Client: The target is a DUF4296 domain-containing protein from Xanthocytophaga.

Target sequence: MKYKKIVVGIAFLLSACVTDPKPPAGALSKEQMVAILVEVHIAEAKAQQAGFRTSDSTQFYYKYLEKKILKDFKTDSTQYHDSYRFYVQHIKLMNEIYTAVVDTLTARQSEGKMPEKINLDSIRTQKKLRKYFN

Starting minibinder: MKKLNLPIDSPSAFLIIAFMVSLVLERMEGKGMSEEEAIKESTEEHRNKLNIDEDIIELVKIGVKEYPDDFKELFKNPEILKKIIDYLYGQ

This is the structural model for those sequences.
Amino acid sequence: MKYKKIVVGIAFLLSACVTDPKPPAGALSKEQMVAILVEVHIAEAKAQQAGFRTSDSTQFYYKYLEKKILKDFKTDSTQYHDSYRFYVQHIKLMNEIYTAVVDTLTARQSEGKMPEKINLDSIRTQKKLRKYFN
Amino acid sequence: MKKLNLPIDSPSAFLIIAFMVSLVLERMEGKGMSEEEAIKESTEEHRNKLNIDEDIIELVKIGVKEYPDDFKELFKNPEILKKIIDYLYGQ
Repeated sequence: MKYKKIVVGIAFLLSACVTDPKPPAGALSKEQMVAILVEVHIAEAKAQQAGFRTSDSTQFYYKYLEKKILKDFKTDSTQYHDSYRFYVQHIKLMNEIYTAVVDTLTARQSEGKMPEKINLDSIRTQKKLRKYFN
Repeated sequence: MKKLNLPIDSPSAFLIIAFMVSLVLERMEGKGMSEEEAIKESTEEHRNKLNIDEDIIELVKIGVKEYPDDFKELFKNPEILKKIIDYLYGQ
């Protein structure tokens, strides 16, 4: 198992193109990761733009959004984070994932499907979030 | 030296690291800068806007040194990445 984690990439470039490591059992597929990462990047942007008083409040709001996204994809935080850690350790696979993520975000921006500005008043008027503003 | 393990709670971290690695590599090859010079110039140019800290800089160093071809392939044009980062994060 350890030699499968050691990508001697420079010496085995041709071999690396043929034998991608398989994710652990129960890990999210590359396609699932693409879809989730698109949504969590948008969610992180929403949290950053919301104007929370503290970084802890920004992080709390992001984590709330992340949990909703993962539930919609029928996964949980443990499965997502374990999968993310696997792909980060296998940069070639992560590069394939992020190529698709960047392409998807670029397409959404061109089609006007990305928020141009977040409505901060609508976020600030949500009762459960109001204590985290000014 | 740290492994390339990104904070899982911050998806922007990998995108910022990939952008910075791509920019550093372009400066090394296109302008003939040393790795240290390219990292310093790239970091100073973007530090305030992208909130780049020392942990991110260390991961950028790992990406440049150990995974240069993978990041070149992924992000051939760092200006496109910067436009996406600027759109998403409003800096």

Consultant: Every structure and outcome here is a model's prediction, untested by experiment.

Client: The first candidate changes the binder's D to E at position 9 and P to D at position 11. D9 forms a salt bridge with target K63, and P11 rests against V40, H41, E44 and Y62. I claim it is predicted to bind better than the starting design. Agree or disagree?

Consultant: Disagree; predicted binding is far worse, with no reliable placement on the target. An acid in a partly hydrophobic site near target E44 may be costly, though either mutation could be responsible. The start remains the baseline.

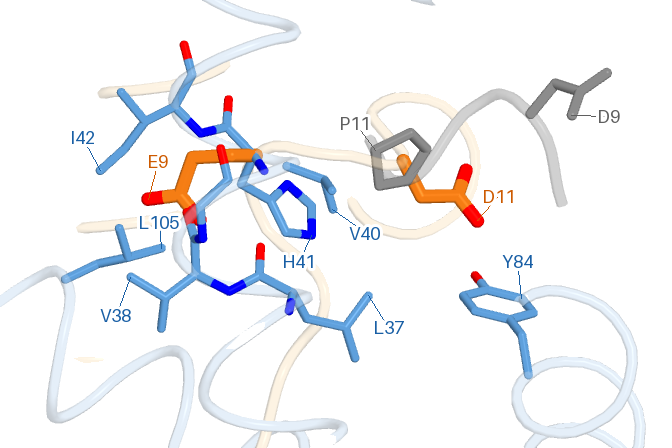
P to D at position 11 and D to E at position 9, overlaid on the earlier pose near target V40, H41 and Y84, with old side chains gray, new ones orange and target residues blue. Here and below, any dashes link polar atoms that lie close in one sampled model; the text goes by what most predictions agree on, which may be fewer bonds.

Client: Next come D to W at position 9, replacing that same salt-bridge partner, and F to V at position 14, where the ring touches target M94 and Y98. Would you anticipate a drop in predicted binding?

Consultant: Yes, predicted binding is weaker, and the docking is uncertain. Losing the charge or shrinking the hydrophobic side chain could each contribute.

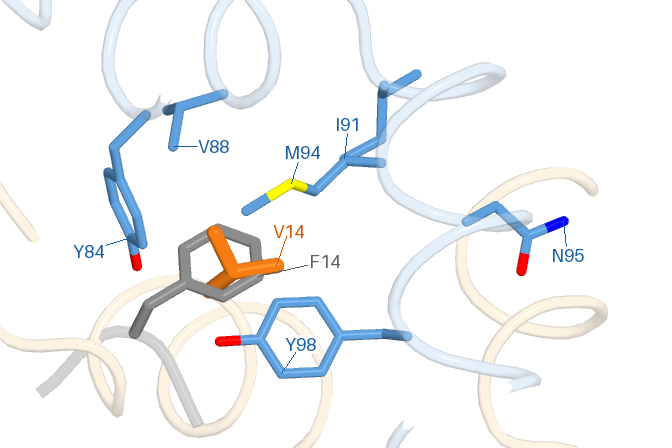
F to V at position 14, beside target M94 and Y98.

Client: How does I to L at position 85 compare with the baseline? I85 has no lasting target contact.

Consultant: Its predicted affinity is higher, making it the new baseline. L85 also stays off the target. Binder D70 gains a salt bridge with target K92, while binder I84 loses target V102. Helix packing may adjust, but the contacts give no clear explanation.

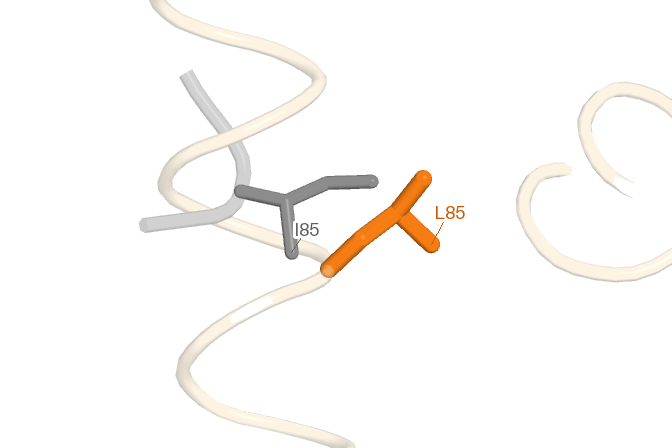
I to L at position 85, with no target residue near enough to draw.

Client: Now take F to W at position 14, L to M at position 15, L to I at position 74 and K to G at position 83. All three hydrophobic residues touch target Y98, F14 also meets the stretch from Y84 to N95, L15 meets H41, and K83 grazes Q109. Is this candidate expected to bind less well?

Consultant: Yes, it is predicted to bind far less well, without a dependable pose. Reshaping several neighbors of target Y98 may spoil the fit, and glycine can destabilize a helix, but these effects cannot be separated.

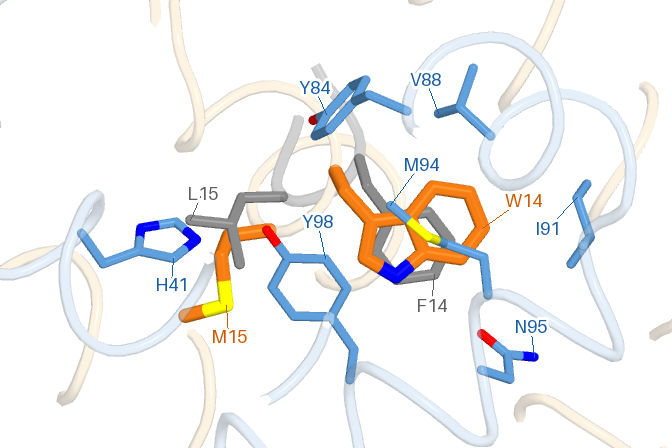
F to W at position 14 and L to M at position 15, near target H41, M94 and Y98.

Client: Good or bad for binding: G to K at position 30, which has no regular target contact, with L to K at position 74, which leans on target Y98?

Consultant: Very good, by prediction, and both enter the baseline. K74 lies against target N95, as binder F71 and F75 now do. Binder D70 trades its K92 salt bridge for a hydrogen bond to N95. Lysine may suit this polar patch, while K30, still off the target, may steady its helix. Neither earns sole credit.

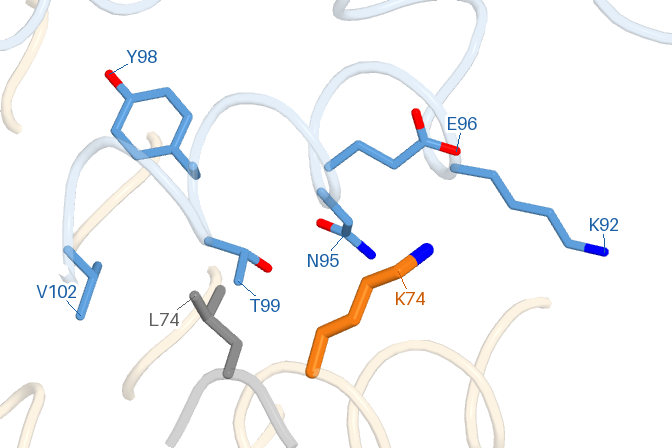
L to K at position 74, near target K92, N95 and Y98.

Client: Consider L to F at position 6 and Y to H at position 89. L6 makes no persistent contact here, while Y89 hydrogen-bonds to target H41 and E44 and touches A45 and Q48. My claim is that this improves on the baseline.

Consultant: I disagree; modelled binding is far worse. F6 finds no partner, H89 only brushes target A45 and Q48, and binder Y67 loses target K92. Histidine probably lacks the reach for tyrosine's hydrogen bonds, though F6 may contribute.

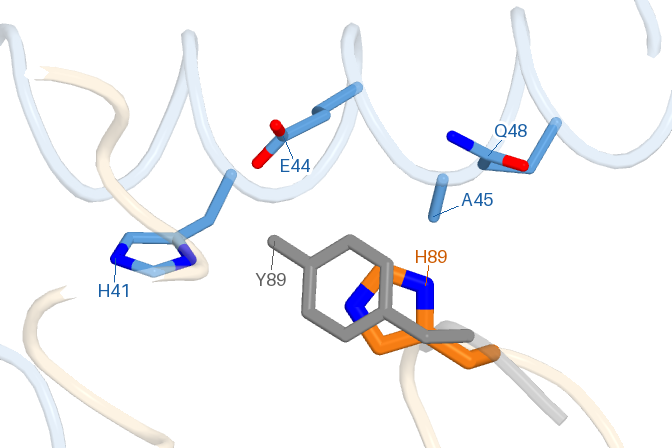
Y to H at position 89, facing target H41, E44, A45 and Q48.

Client: Is weaker binding predicted for L to N at position 15? L15 sits against target H41 and Y98.

Consultant: Yes, much weaker binding is predicted, and no convincing complex emerges. This lone mutation suggests that those two rings favor a hydrophobic partner over a small polar amide.

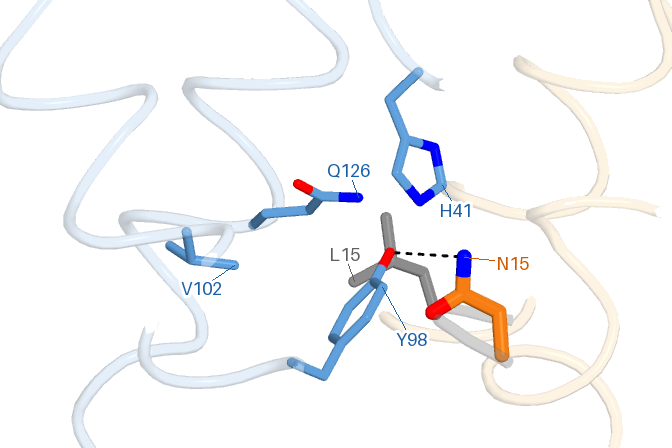
L to N at position 15, near target H41 and Y98.

Client: How do F to D at position 14 and Y to L at position 87 compare with the baseline? F14 touches target M94 and Y98, while Y87 contacts Q109 and M114 and makes a backbone hydrogen bond with Q49.

Consultant: The candidate falls far short in predicted affinity, with no settled pose. Burying a charge near target M94 could be expensive, as could removing the ring at binder position 87.

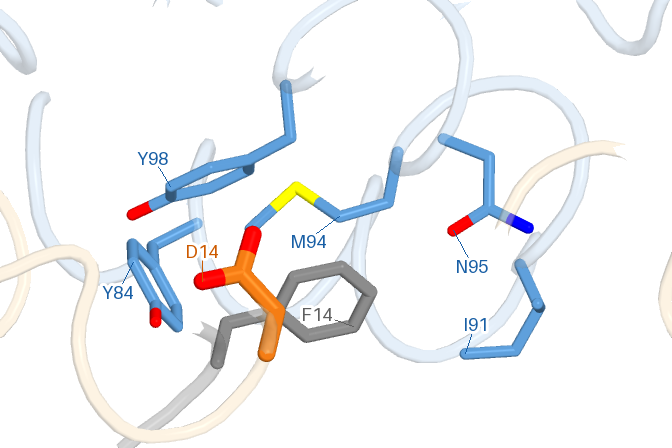
F to D at position 14, overlaid on the earlier pose near target M94 and Y98.

Client: With those same contacts at stake, do F to I at position 14 and Y to V at position 87 weaken predicted binding?

Consultant: Yes, greatly. The binder shifts, with I14 meeting target Y84, V88 and M94, and V87 meeting L105. Binder D9 gains a salt bridge with target K63, but binder Y67, D70 and F71 lose contacts with target K92 and N95. The smaller side chains may seat the helices differently.

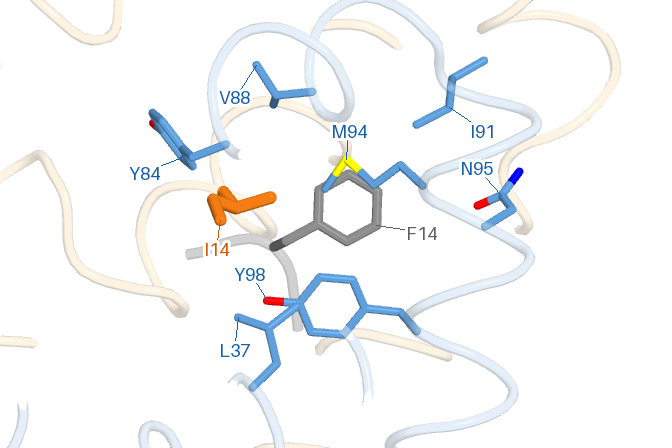
F to I at position 14, among target Y84, V88 and M94.

Client: Good or bad: F to K at position 14, beside target M94 and Y98, with L to M at position 81, which touches target V102?

Consultant: Very bad in the predictions, which leave the binding position unclear. Lysine's charge may suit that hydrophobic surface poorly, but the methionine's effect is unknown.

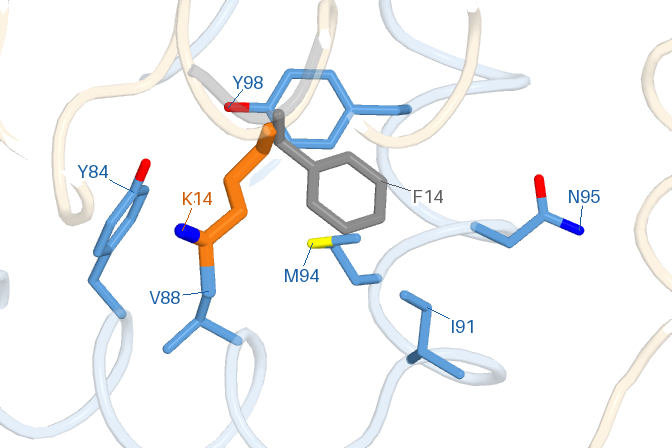
F to K at position 14, near target M94 and Y98.

Client: Next are S to P at position 12, F to Q at position 14, T to V at position 43 and I to R at position 80. S12's backbone hydrogen-bonds to target E44, F14 meets M94 and Y98, T43 has no stable contact, and I80 skims V102 and T106. I claim it beats the baseline.

Consultant: Agreed; it is predicted to bind better, and all four carry forward. R80 forms a salt bridge with target D103 and touches T106, P12 rests on E44, and Q14 meets V88 and Y98. V43 remains off the target. Binder P11 gains target L37 and Y84 while losing Y62 and its hydrogen bond to H41. The new charge pair plausibly helps, but the credit cannot be divided. Position 14 evidently can do without a ring.

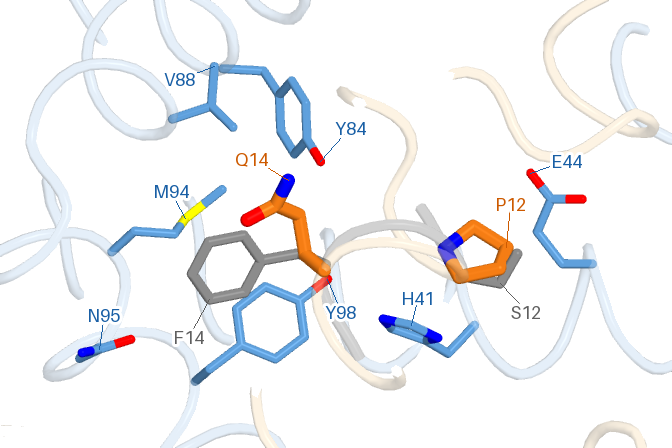
F to Q at position 14 and S to P at position 12, near target E44, V88 and Y98.

Client: Would you anticipate lower predicted affinity from R to T at position 80 and Y to E at position 89? R80 pairs with target D103, and Y89 hydrogen-bonds to H41 and lies along E44, A45 and Q48.

Consultant: Yes, far weaker binding is predicted, with no trustworthy pose. Threonine cannot form the salt bridge, and glutamate may be repelled by target E44.

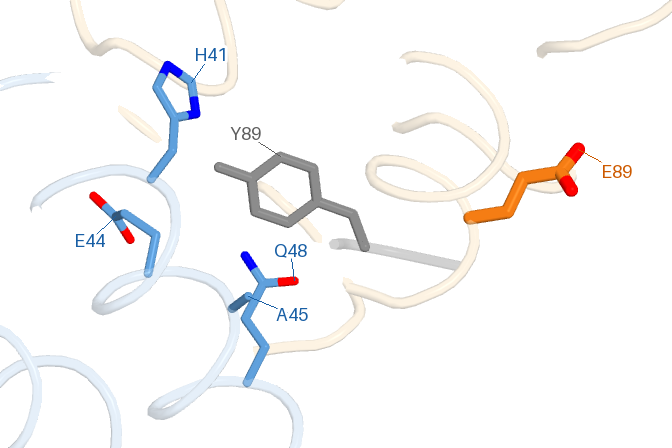
Y to E at position 89, overlaid on the earlier pose near target H41 and E44.

Client: How does P to R at position 11 compare? P11 nestles among target L37, V40, H41 and Y84, and its backbone hydrogen-bonds to Y98.

Consultant: Its predicted affinity is far below the baseline's. The binder docks differently, and R11 holds no consistent contact. This pocket probably prefers a compact, uncharged residue, which also fits the aspartate candidate.

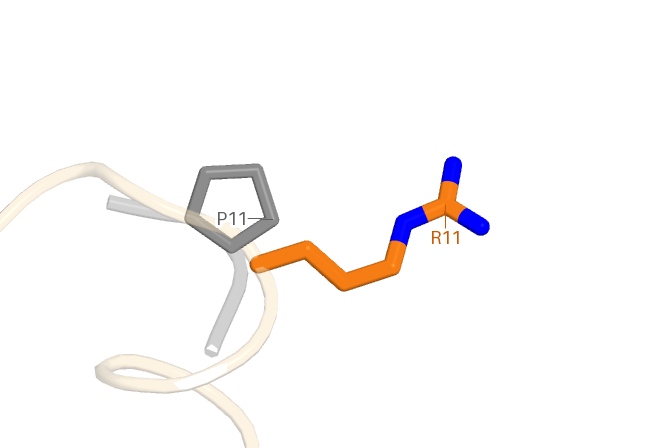
P to R at position 11, with the old binder overlaid on the new pose and no target residue near enough to draw.

Client: Does R to V at position 80 alone lower predicted binding? R80 contacts target D103 and T106.

Consultant: Yes, sharply, and the pose becomes uncertain. Losing the salt bridge probably matters, although earlier baselines dock with isoleucine here, so its importance may depend on the accompanying mutations.

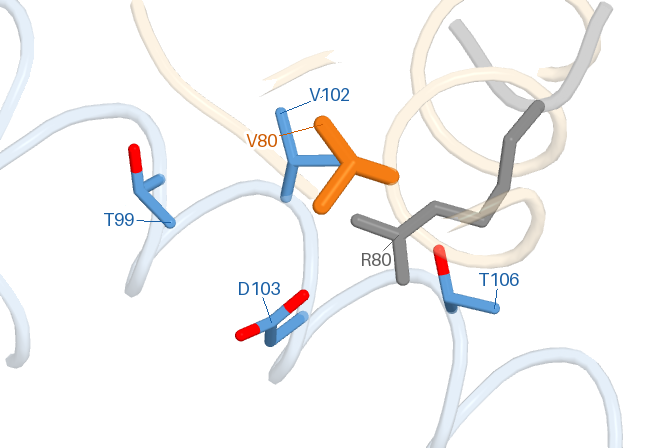
R to V at position 80, overlaid on the earlier pose near target D103 and T106.

Client: Good or bad: I to E at position 84, where the isoleucine touches target L105 and T106?

Consultant: Very bad for modelled binding. The binder moves, and E84 hydrogen-bonds to target T54, S57 and the backbone of R53, while contacts with target V40, K92 and N95 are lost. The acid seems to abandon a hydrophobic patch for polar partners, at the expense of the wider interface.

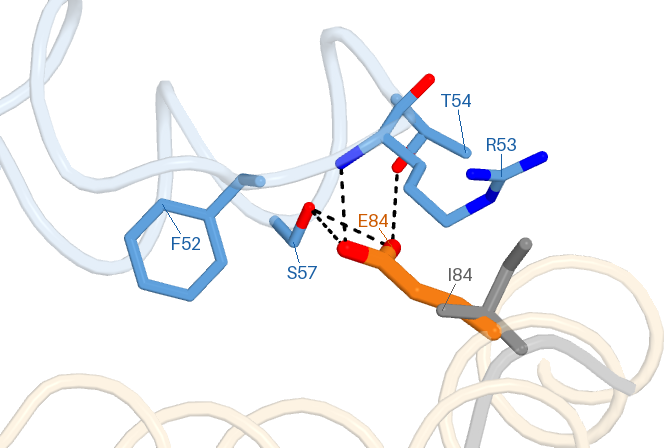
I to E at position 84, with the old binder overlaid on the new pose near target R53, T54 and S57.

Client: Take K to R at position 74. K74 hydrogen-bonds to the backbone of target K92 and touches N95. I claim the arginine candidate is predicted to bind better.

Consultant: I disagree; predicted binding is far worse, with no credible pose. Positive charge alone appears insufficient, and arginine's broader tip may not fit where lysine's does.

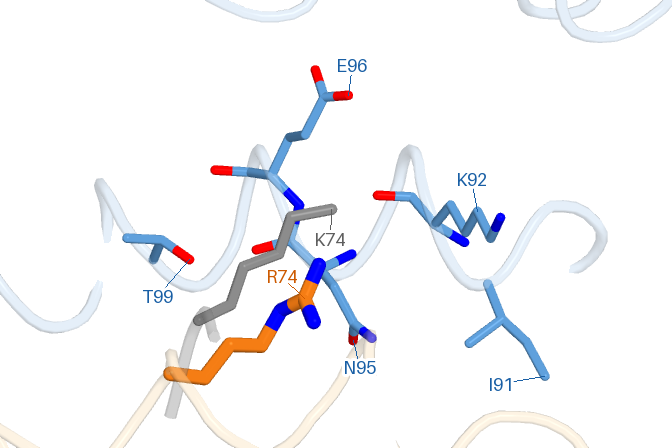
K to R at position 74, overlaid on the earlier pose near target K92 and N95.

Client: Which design is best overall?

Consultant: The candidate that introduces P12, Q14, V43 and R80, retaining L85, K30 and K74. It is predicted to bind far better than the start, with a confidently modelled interface.

Final sequence: MKKLNLPIDSPPAQLIIAFMVSLVLERMEKKGMSEEEAIKESVEEHRNKLNIDEDIIELVKIGVKEYPDDFKEKFKNPERLKKILDYLYGQ

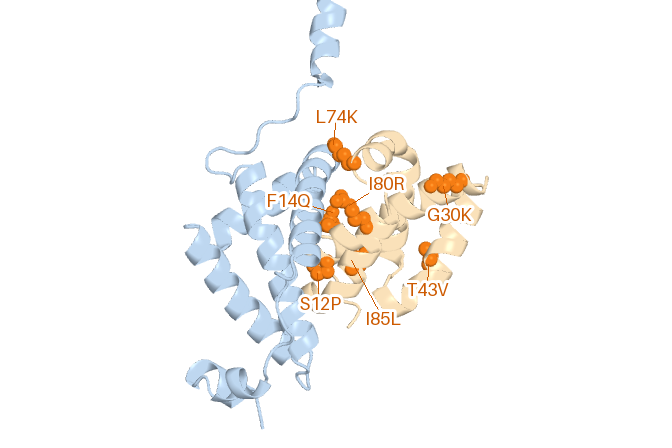
The final complex, with the target pale blue, the binder pale orange and side chains that differ from the start as orange spheres.

Client: What does this target want from a binder?

Consultant: The predictions favor compact proline at binder position 11 among target L37, V40, H41 and Y84, and hydrophobic side chains at 15, against H41 and Y98, and at 84, against L105 and T106. They favor lysine at 74 beside target K92 and N95, and arginine at 80 opposite D103.

The tyrosines at binder positions 87, on target M114 and P115, and 89, on H41 and E44, look worth keeping, and position 14 accepts neutral glutamine, though all three are only changed alongside other mutations.

The predictions argue against charge at 11 or 84, a small polar residue at 15, a short side chain at 80, and treating arginine as interchangeable with lysine at 74.